Side-chain replacements in a minibinder against an HD domain-containing protein

The target is an HD domain-containing protein from Oscillospiraceae.

Target sequence: MKDELLQLFPEIGLIGNAALQKNVIDTYIAALEQGNWKVKELCELPFTLDFPEFIFSYADHVHGVTQISAEAAKAFNRTYASNKKYQVNVDLTIAGALLHDVGKLLEYERSENGYFRKTAYGKALRHPVSGAILAHACGCPQELCHIIAVHAAEGDCSIRSPEAIIVNKADFINFDIINSLRGSDT

Starting binder sequence: GDDDDDDYDDEYTELQKELRKAIKEIYKKYKKAREEAKKNGEDTKEAEEEYLEKFMEALKEHAEKVKAAL

The predicted pose of the binder on its target:
Amino acid sequence: MKDELLQLFPEIGLIGNAALQKNVIDTYIAALEQGNWKVKELCELPFTLDFPEFIFSYADHVHGVTQISAEAAKAFNRTYASNKKYQVNVDLTIAGALLHDVGKLLEYERSENGYFRKTAYGKALRHPVSGAILAHACGCPQELCHIIAVHAAEGDCSIRSPEAIIVNKADFINFDIINSLRGSDT
Amino acid sequence: GDDDDDDYDDEYTELQKELRKAIKEIYKKYKKAREEAKKNGEDTKEAEEEYLEKFMEALKEHAEKVKAAL
């Protein structure tokens, strides 16, 4: 399972902090086991149930958000390198982006017909909340759990850490571009 | 975000409103504690740690209420 996760998400290897890297792996293993998912099924699960058609997988979405988040964090740090107060934690940003949607593994199911749907529980408890709780139970530091919890609308009423801001914006950049392009007739 | 689907029952909508209200109150307390630390020439680390702790407590409390409603 661990080796399959590292093959699916090579971005885990970009996390230099060994404790954070372990936290990401352990949290995904827990989510896959609790949700009864095989690693390869993350390439079949749609990234959102909001669209009636399959466009991209859960794994595709996590790649996109993680790649944009990592590059944004690095670019910010390069631009403002002259003042160390104005730096963001790249490892924490990557870890948060990798885990931001992990709660979907607790709330979605594959029906007997092969379609994906939310369970009644999944409809009632949104993935930023369930994902943050799972990550905390797996020993993730509260700063990492915060990124997960506030990456979507649940965070609009609260402060976002710098790393949480990056993940939130990267998530919506990916979603909004895909949504814009799917509406095109070309 | 990435999932704007609002297809759950009104009872779960009320629990979600309660969570948002609790988060707003935790945020207000954090802002006040942060400003007091700044006025006293103190760093804001303790206020931030309390915010994160209370935020996680609110999430866990919400999840328990959701489980009980099912």
């Amino acid at each position: 399972m661990k080796d399959e996760l590292l093959q699916l998400f090579p971005e885990i290897g970009l996390i230099g902090n060994a404790a954070l890297q372990k936290n990401v792996i352990d949290t995904y293993i827990a989510a896959l086991e609790q949700g009864n998912w095989k690693v390869k099924e993350l390439c079949e699960l749609p990234f959102t149930l909001d669209f009636p058609e399959f466009i991209f997988s859960y794994a595709d979405h996590v790649h996109g958000v993680t790649q944009i988040s990592a590059e944004a964090a690095k670019a910010f740090n390069r631009t403002y390198a002259s003042n160390k107060k104005y730096q963001v934690n790249v490892d924490l940003t990557i870890a948060g982006a990798l885990l931001h949607d992990v709660g979907k593994l607790l709330e979605y199911e594959r029906s007997e017909n092969g379609y994906f749907r939310k369970t009644a529980y999944g409809k009632a408890l949104r993935h930023p909340v369930s994902g943050a709780i799972l990550a905390h139970a797996c020993g993730c530091p509260q700063e990492l759990c915060h990124i997960i919890a506030v990456h979507a609308a649940e965070g609009d009423c609260s402060i976002r850490s710098p790393e949480a801001i990056i993940v939130n914006k990267a998530d919506f950049i990916n979603f909004d571009i895909i949504n814009s392009l799917r509406g095109s007739d070309t | 975000g990435d999932d704007d689907d609002d297809d759950y029952d009104d009872e779960y909508t009320e629990l979600q409103k309660e969570l948002r209200k609790a988060i707003k109150e935790i945020y207000k307390k954090y802002k006040k504690a942060r400003e007091e630390a700044k006025k006293n020439g103190e760093d804001t680390k303790e206020a931030e740690e309390e915010y994160l702790e209370k935020f996680m407590e609110a999430l866990k409390e919400h999840a328990e209420k959701v489980k009980a409603a099912l």

All structures and binding effects here are model predictions, and experiments might show otherwise.

1. Predicted binding after replacing the binder's aspartate 3 with isoleucine is essentially unchanged. Neither side chain, early in helix 1, keeps in contact with the target, which probably explains why losing the charge matters little. The starting design remains the template, the best design so far, from which the next mutant is made.

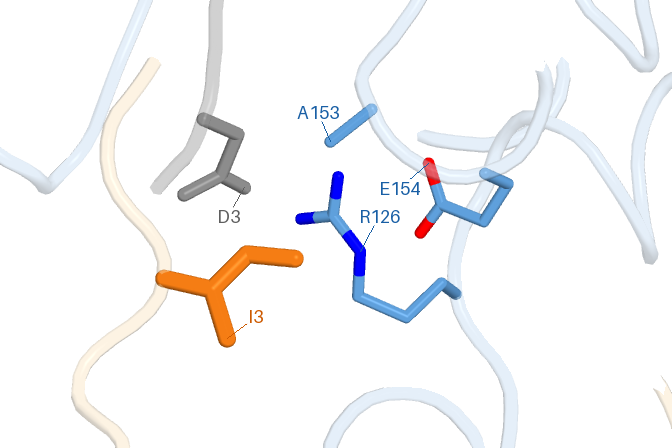
Aspartate 3 to isoleucine, with the old side chain gray, the new one orange, and target residues Arg126, Ala153 and Glu154 blue. In every panel, a dashed line is a polar contact in that particular model; the text counts only contacts that most of the models share.

2. With aspartate 4 changed to glutamate, leucine 59 to isoleucine and leucine 70 to isoleucine, predicted affinity is greatly reduced. Glu4 only grazes the target, Ile59 meets target Val129 and Ile133 just as leucine does, and residue 70 moves from target Tyr121 to Ala124. Isoleucine branches close to the backbone and may fit helix 2 less well at position 59, but the contacts do not explain so large a loss. The template is kept.

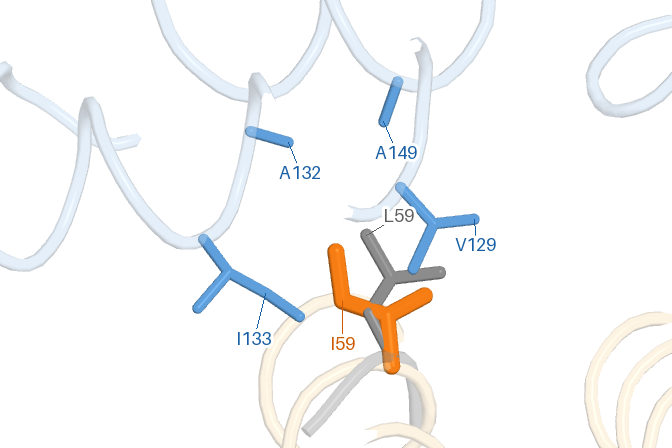
Leucine 59 to isoleucine, with target Val129, Ala132, Ile133 and Ala149.

3. Set against the template, the alanine 63 to glutamate mutant is superior in predicted binding. From helix 2, alanine reaches only target Leu125, whereas glutamate also lies against Ile133 and hydrogen-bonds to Tyr121. Its methylene groups appear to suit the nonpolar patch while its carboxylate serves the tyrosine beside it. Elsewhere, binder Tyr51 gains a hydrogen bond to target His146, and binder Phe55 settles against the same histidine. This mutant becomes the template.

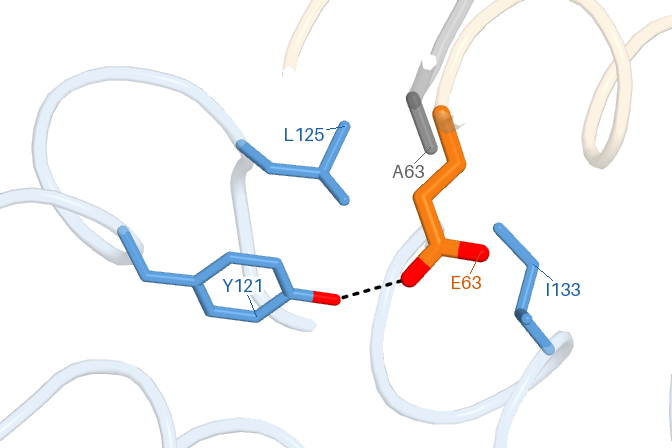
Alanine 63 to glutamate, with target Tyr121, Leu125 and Ile133.

4. For tyrosine 30 to glutamate, phenylalanine 55 to tryptophan and lysine 67 to glutamate, the prediction in brief is worse binding. Residues 30 and 67 keep their partners. Trp55 retains target Ala149 and Val150 but exchanges His146 for Ser158, and binder Tyr51 loses its hydrogen bonds to both His146 and Ser158. The larger ring may crowd its neighbour, although its effect is not isolated. None of the replacements is kept.

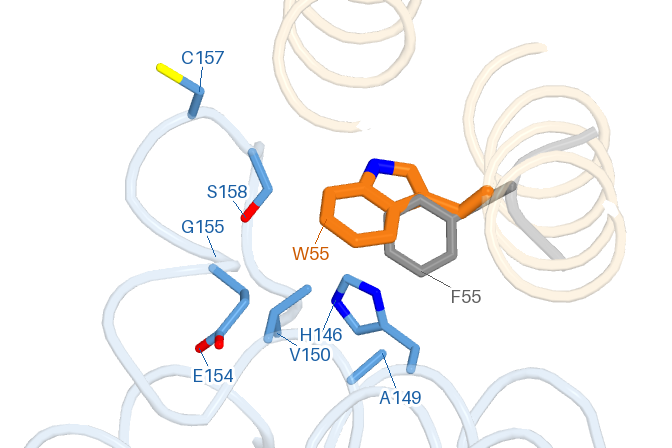
Phenylalanine 55 to tryptophan, with target His146, Ala149, Val150 and Ser158.

5. Once lysine 24 is changed to threonine, affinity is expected to stay about the same. The shorter side chain no longer reaches target Cys157 from helix 1, but binder Arg20 takes up that contact and may compensate. The template retains lysine.

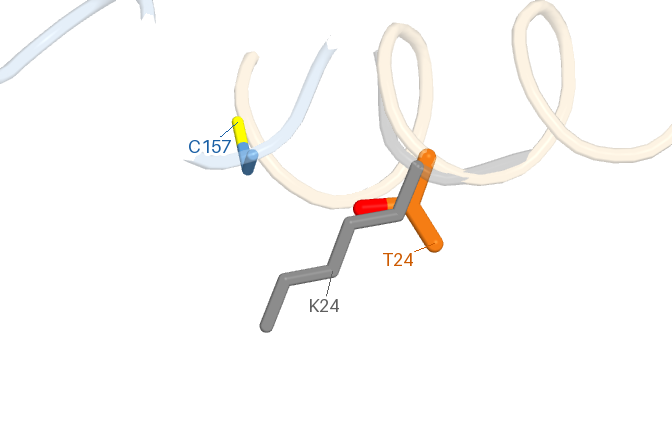
Lysine 24 to threonine, with target Cys157.

6. Binding after changing aspartate 5 to glutamate, leucine 52 to threonine and glutamate 63 to arginine is predicted to fall sharply. Arg63 still lies against target Leu125 and Ile133 but lacks the hydrogen bond to Tyr121. Thr52 trades packing against target Glu143 and His146 for a hydrogen-bonded contact with Gln142, while Glu5 merely brushes target Asp50. The binder also shifts, drawing its Tyr51 off target His146 and Ile159 and bringing its Asp2 near the like-charged target Asp101. Several of these changes could contribute, and the mutant is set aside.

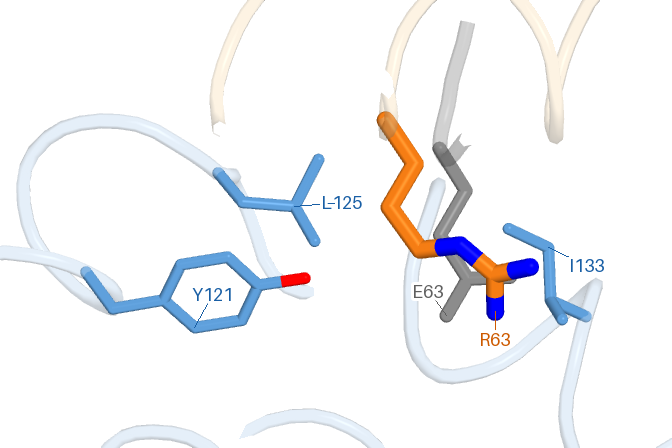
Glutamate 63 to arginine, with target Tyr121, Leu125 and Ile133.

7. Computed affinity after changing glutamate 53 to arginine is effectively unchanged. Either side chain only skims target Gln142, so the charge reversal seems to fall outside the working interface. Glutamate stays.

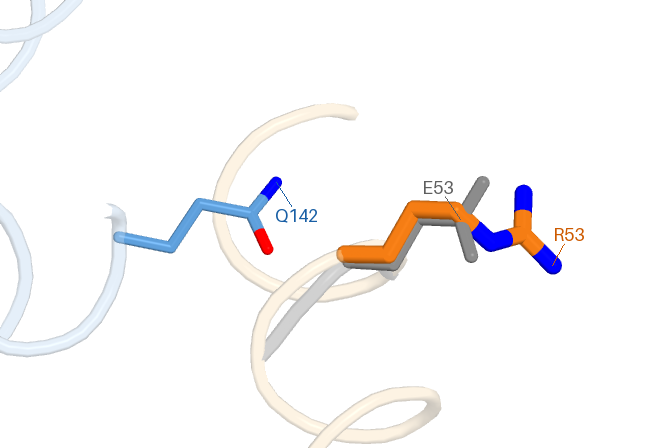
Glutamate 53 to arginine, with target Gln142.

8. The methionine 56 to leucine mutant, compared with the template, is inferior in modelled binding. Methionine touches target Ala132, His136 and Cys145, while leucine keeps only His136. Target His146 also loses its hydrogen bond with binder Tyr51 and its packing with binder Phe55. Since methionine and leucine are both nonpolar, reach and flexibility probably make the difference, and methionine is retained.

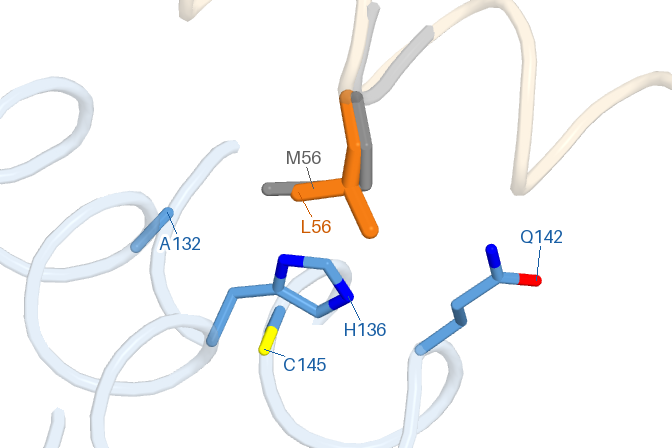
Methionine 56 to leucine, with target Ala132, His136, Gln142 and Cys145.

9. For leucine 59 to phenylalanine with histidine 62 to arginine, the forecast is much worse binding. Phe59 adds target Ala132 and Ala149 to leucine's partners, Val129 and Ile133, and Arg62 firms up a marginal contact with target Leu125. Yet binder Tyr51 and Phe55 both lose hold of target His146. A plausible reading is that the bulky ring props the helix away, so that touching more residues locally costs the fit nearby. Neither replacement is carried forward.

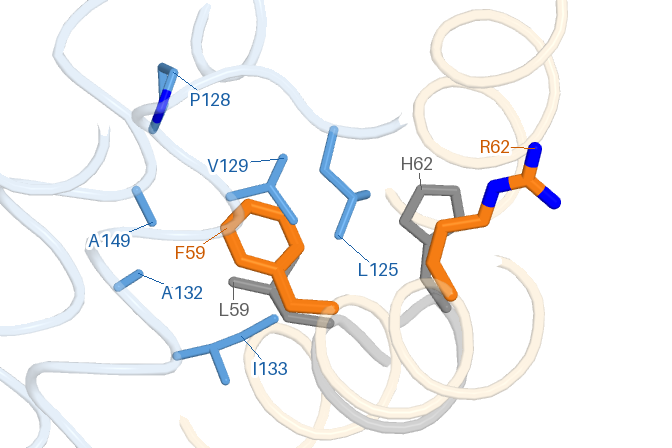
Leucine 59 to phenylalanine and histidine 62 to arginine, with target Leu125, Val129, Ala132, Ile133 and Ala149.

10. Once glutamine 16 to tyrosine and glutamate 48 to tyrosine are in the sequence, predicted affinity is higher. Gln16 scarcely reaches target Ala124, and Glu48 has no lasting partner. In their place, Tyr16 rests against target Glu154 and Tyr48 against target Ile159, while binder Tyr8 picks up target Arg126. The broad rings apparently extend the interface from positions that were nearly idle, though their shares cannot be separated. This mutant becomes the template.

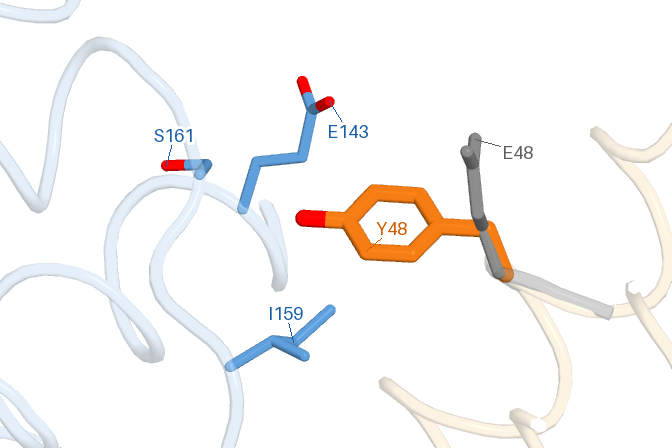
Glutamate 48 to tyrosine, with target Glu143, Ile159 and Ser161.

11. Binding after changing arginine 20 to leucine, lysine 60 to tyrosine and leucine 70 to methionine is predicted to improve. Residue 20 exchanges a faint contact with target Cys157 for packing against Glu154. Tyr60 preserves lysine's packing and hydrogen bond with target His136 and also covers Ile133. At the binder's end, Met70 lies across target Ala120, Tyr121 and Ala124, where the template's leucine makes only glancing contact. Binder Tyr16 additionally hydrogen-bonds to target Glu154 and meets Arg126. Fuller surface coverage may explain the gain, and all three replacements enter the template together.

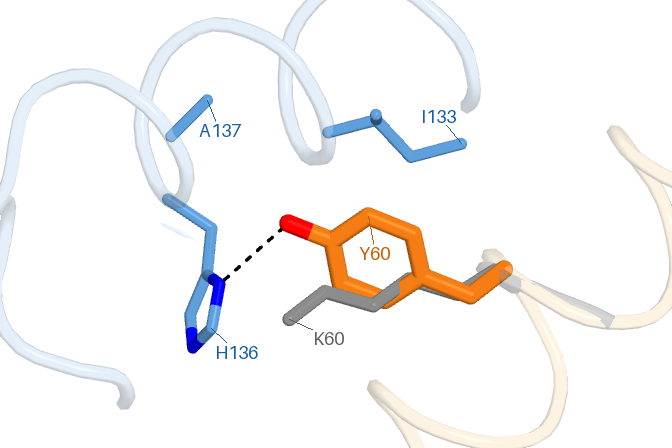
Lysine 60 to tyrosine, with target Ile133, His136 and Ala137.

12. Modelled affinity after changing tyrosine 12 to phenylalanine is about the same. The ring stays on target Ala124 and lets go of Lys123, suggesting that neither the hydroxyl nor the lysine contact contributes much. The template keeps tyrosine.

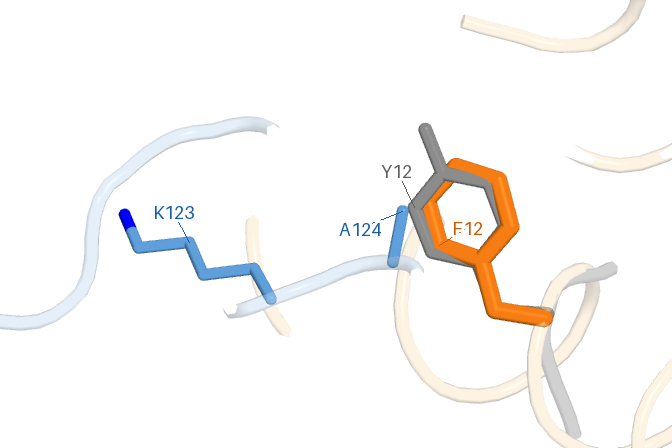
Tyrosine 12 to phenylalanine, with target Lys123 and Ala124.

13. When the lysine 67 to leucine mutant is set against the template, their predicted binding is indistinguishable. Leucine sits against target Tyr121, which lysine only grazes. The contacts do not show why this reasonable nonpolar pairing brings no benefit, and it is not adopted.

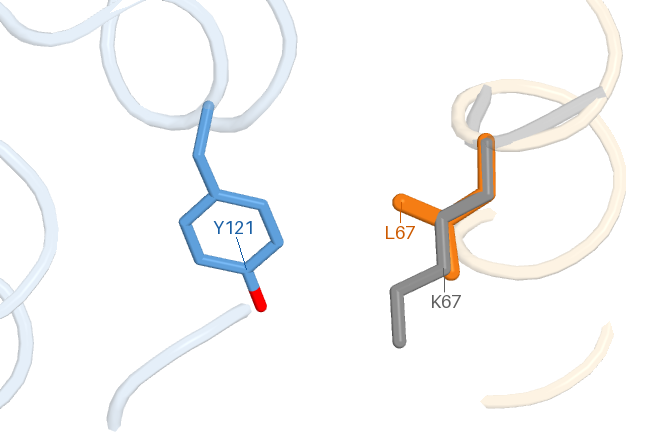
Lysine 67 to leucine, with target Tyr121.

14. For tyrosine 12 to histidine with phenylalanine 55 to asparagine, the expected result is weaker binding. His12 keeps only target Ala124, as the tolerated Phe12 does, so suspicion falls on position 55. Small, polar asparagine gives up the ring's contacts with target His146, Ala149 and Val150, a largely nonpolar surface, and binder Tyr51 parts from His146 as well. The template stands.

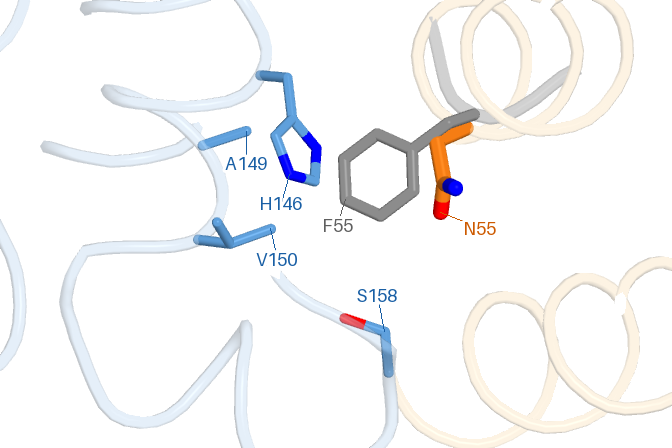
Phenylalanine 55 to asparagine, with target His146, Ala149, Val150 and Ser158.

15. With tyrosine 27 to lysine and glutamate 53 to threonine in place, computed affinity is much as before. Lysine lies along target loop residues Ser158 and Ile159, its hydrocarbon stem presumably standing in for the ring. Thr53 hydrogen-bonds to target Gln142 through both backbone and side chain, without evident net gain. Neither replacement is retained.

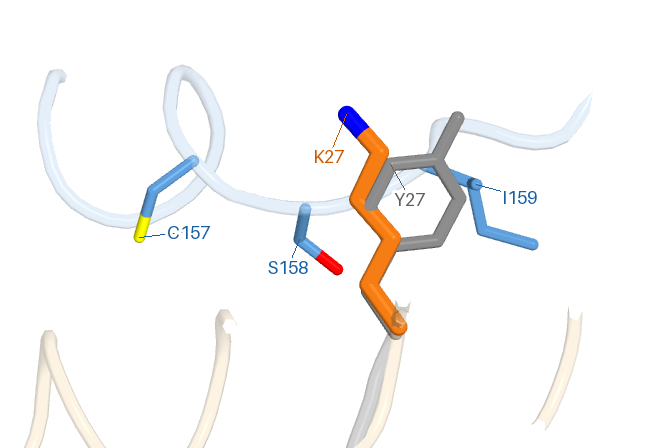
Tyrosine 27 to lysine, with target Cys157, Ser158 and Ile159.

16. Predicted binding after changing glutamate 49 to glutamine appears unaltered. A marginal contact with target Gln142 gives way to a hydrogen bond with target Glu143. At the rim of an interface, such a bond may do little more than replace one to water. The template is kept.

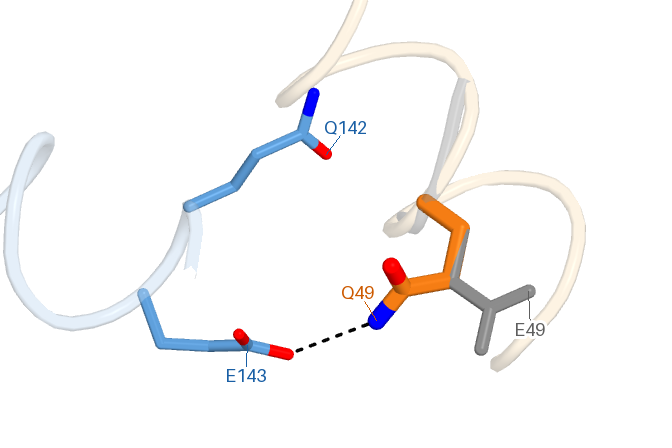
Glutamate 49 to glutamine, with target Gln142 and Glu143.

The best design overall is mutant 11, which carries Tyr16, Leu20, Tyr48, Tyr60, Glu63 and Met70. It is predicted to bind far better than the starting design, and its interface is modelled with confidence.

Final binder sequence: GDDDDDDYDDEYTELYKELLKAIKEIYKKYKKAREEAKKNGEDTKEAYEEYLEKFMEALYEHEEKVKAAM

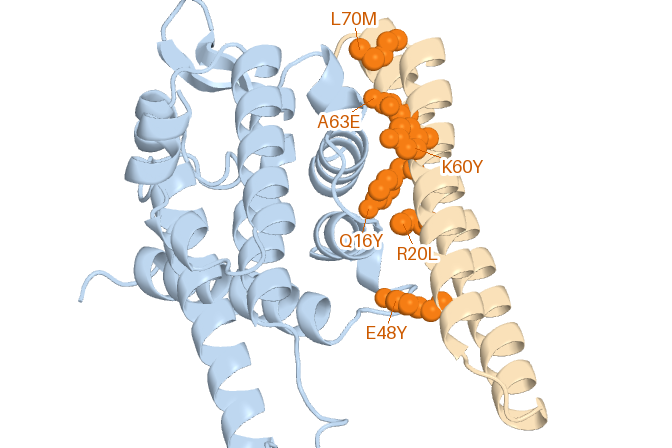
The final complex, with the target pale blue, the binder pale orange, and side chains that differ from the start as orange spheres.

For this target, the predictions favor a closely fitted nonpolar face on binder helix 2: Leu52, Phe55, a flexible Met56 and Leu59, set against the target surface that includes Val129, Ile133, His136, His146 and Val150. Around this face they favor side chains that both pack and hydrogen-bond, namely Tyr51 with target His146 and Ser158, Tyr60 with target His136, and Glu63 with target Tyr121. Further out, the favored design places Tyr16 and Leu20 against target Glu154, a long side chain at position 27 against target Ser158 and Ile159, and Val66 and Met70 around target Ala124. The role of binder Tyr48 is less certain, since its contact does not persist in the final complex.

The predictions disfavor leucine at binder position 56. They also disfavor mutants containing tryptophan or asparagine at 55, isoleucine or phenylalanine at 59, or threonine at 52 with arginine at 63, although these appear only alongside other replacements. The recurring warning sign is binder Tyr51 losing its grip on target His146. Added contacts from peripheral binder positions 49, 53 and 67 bring no evident predicted gain.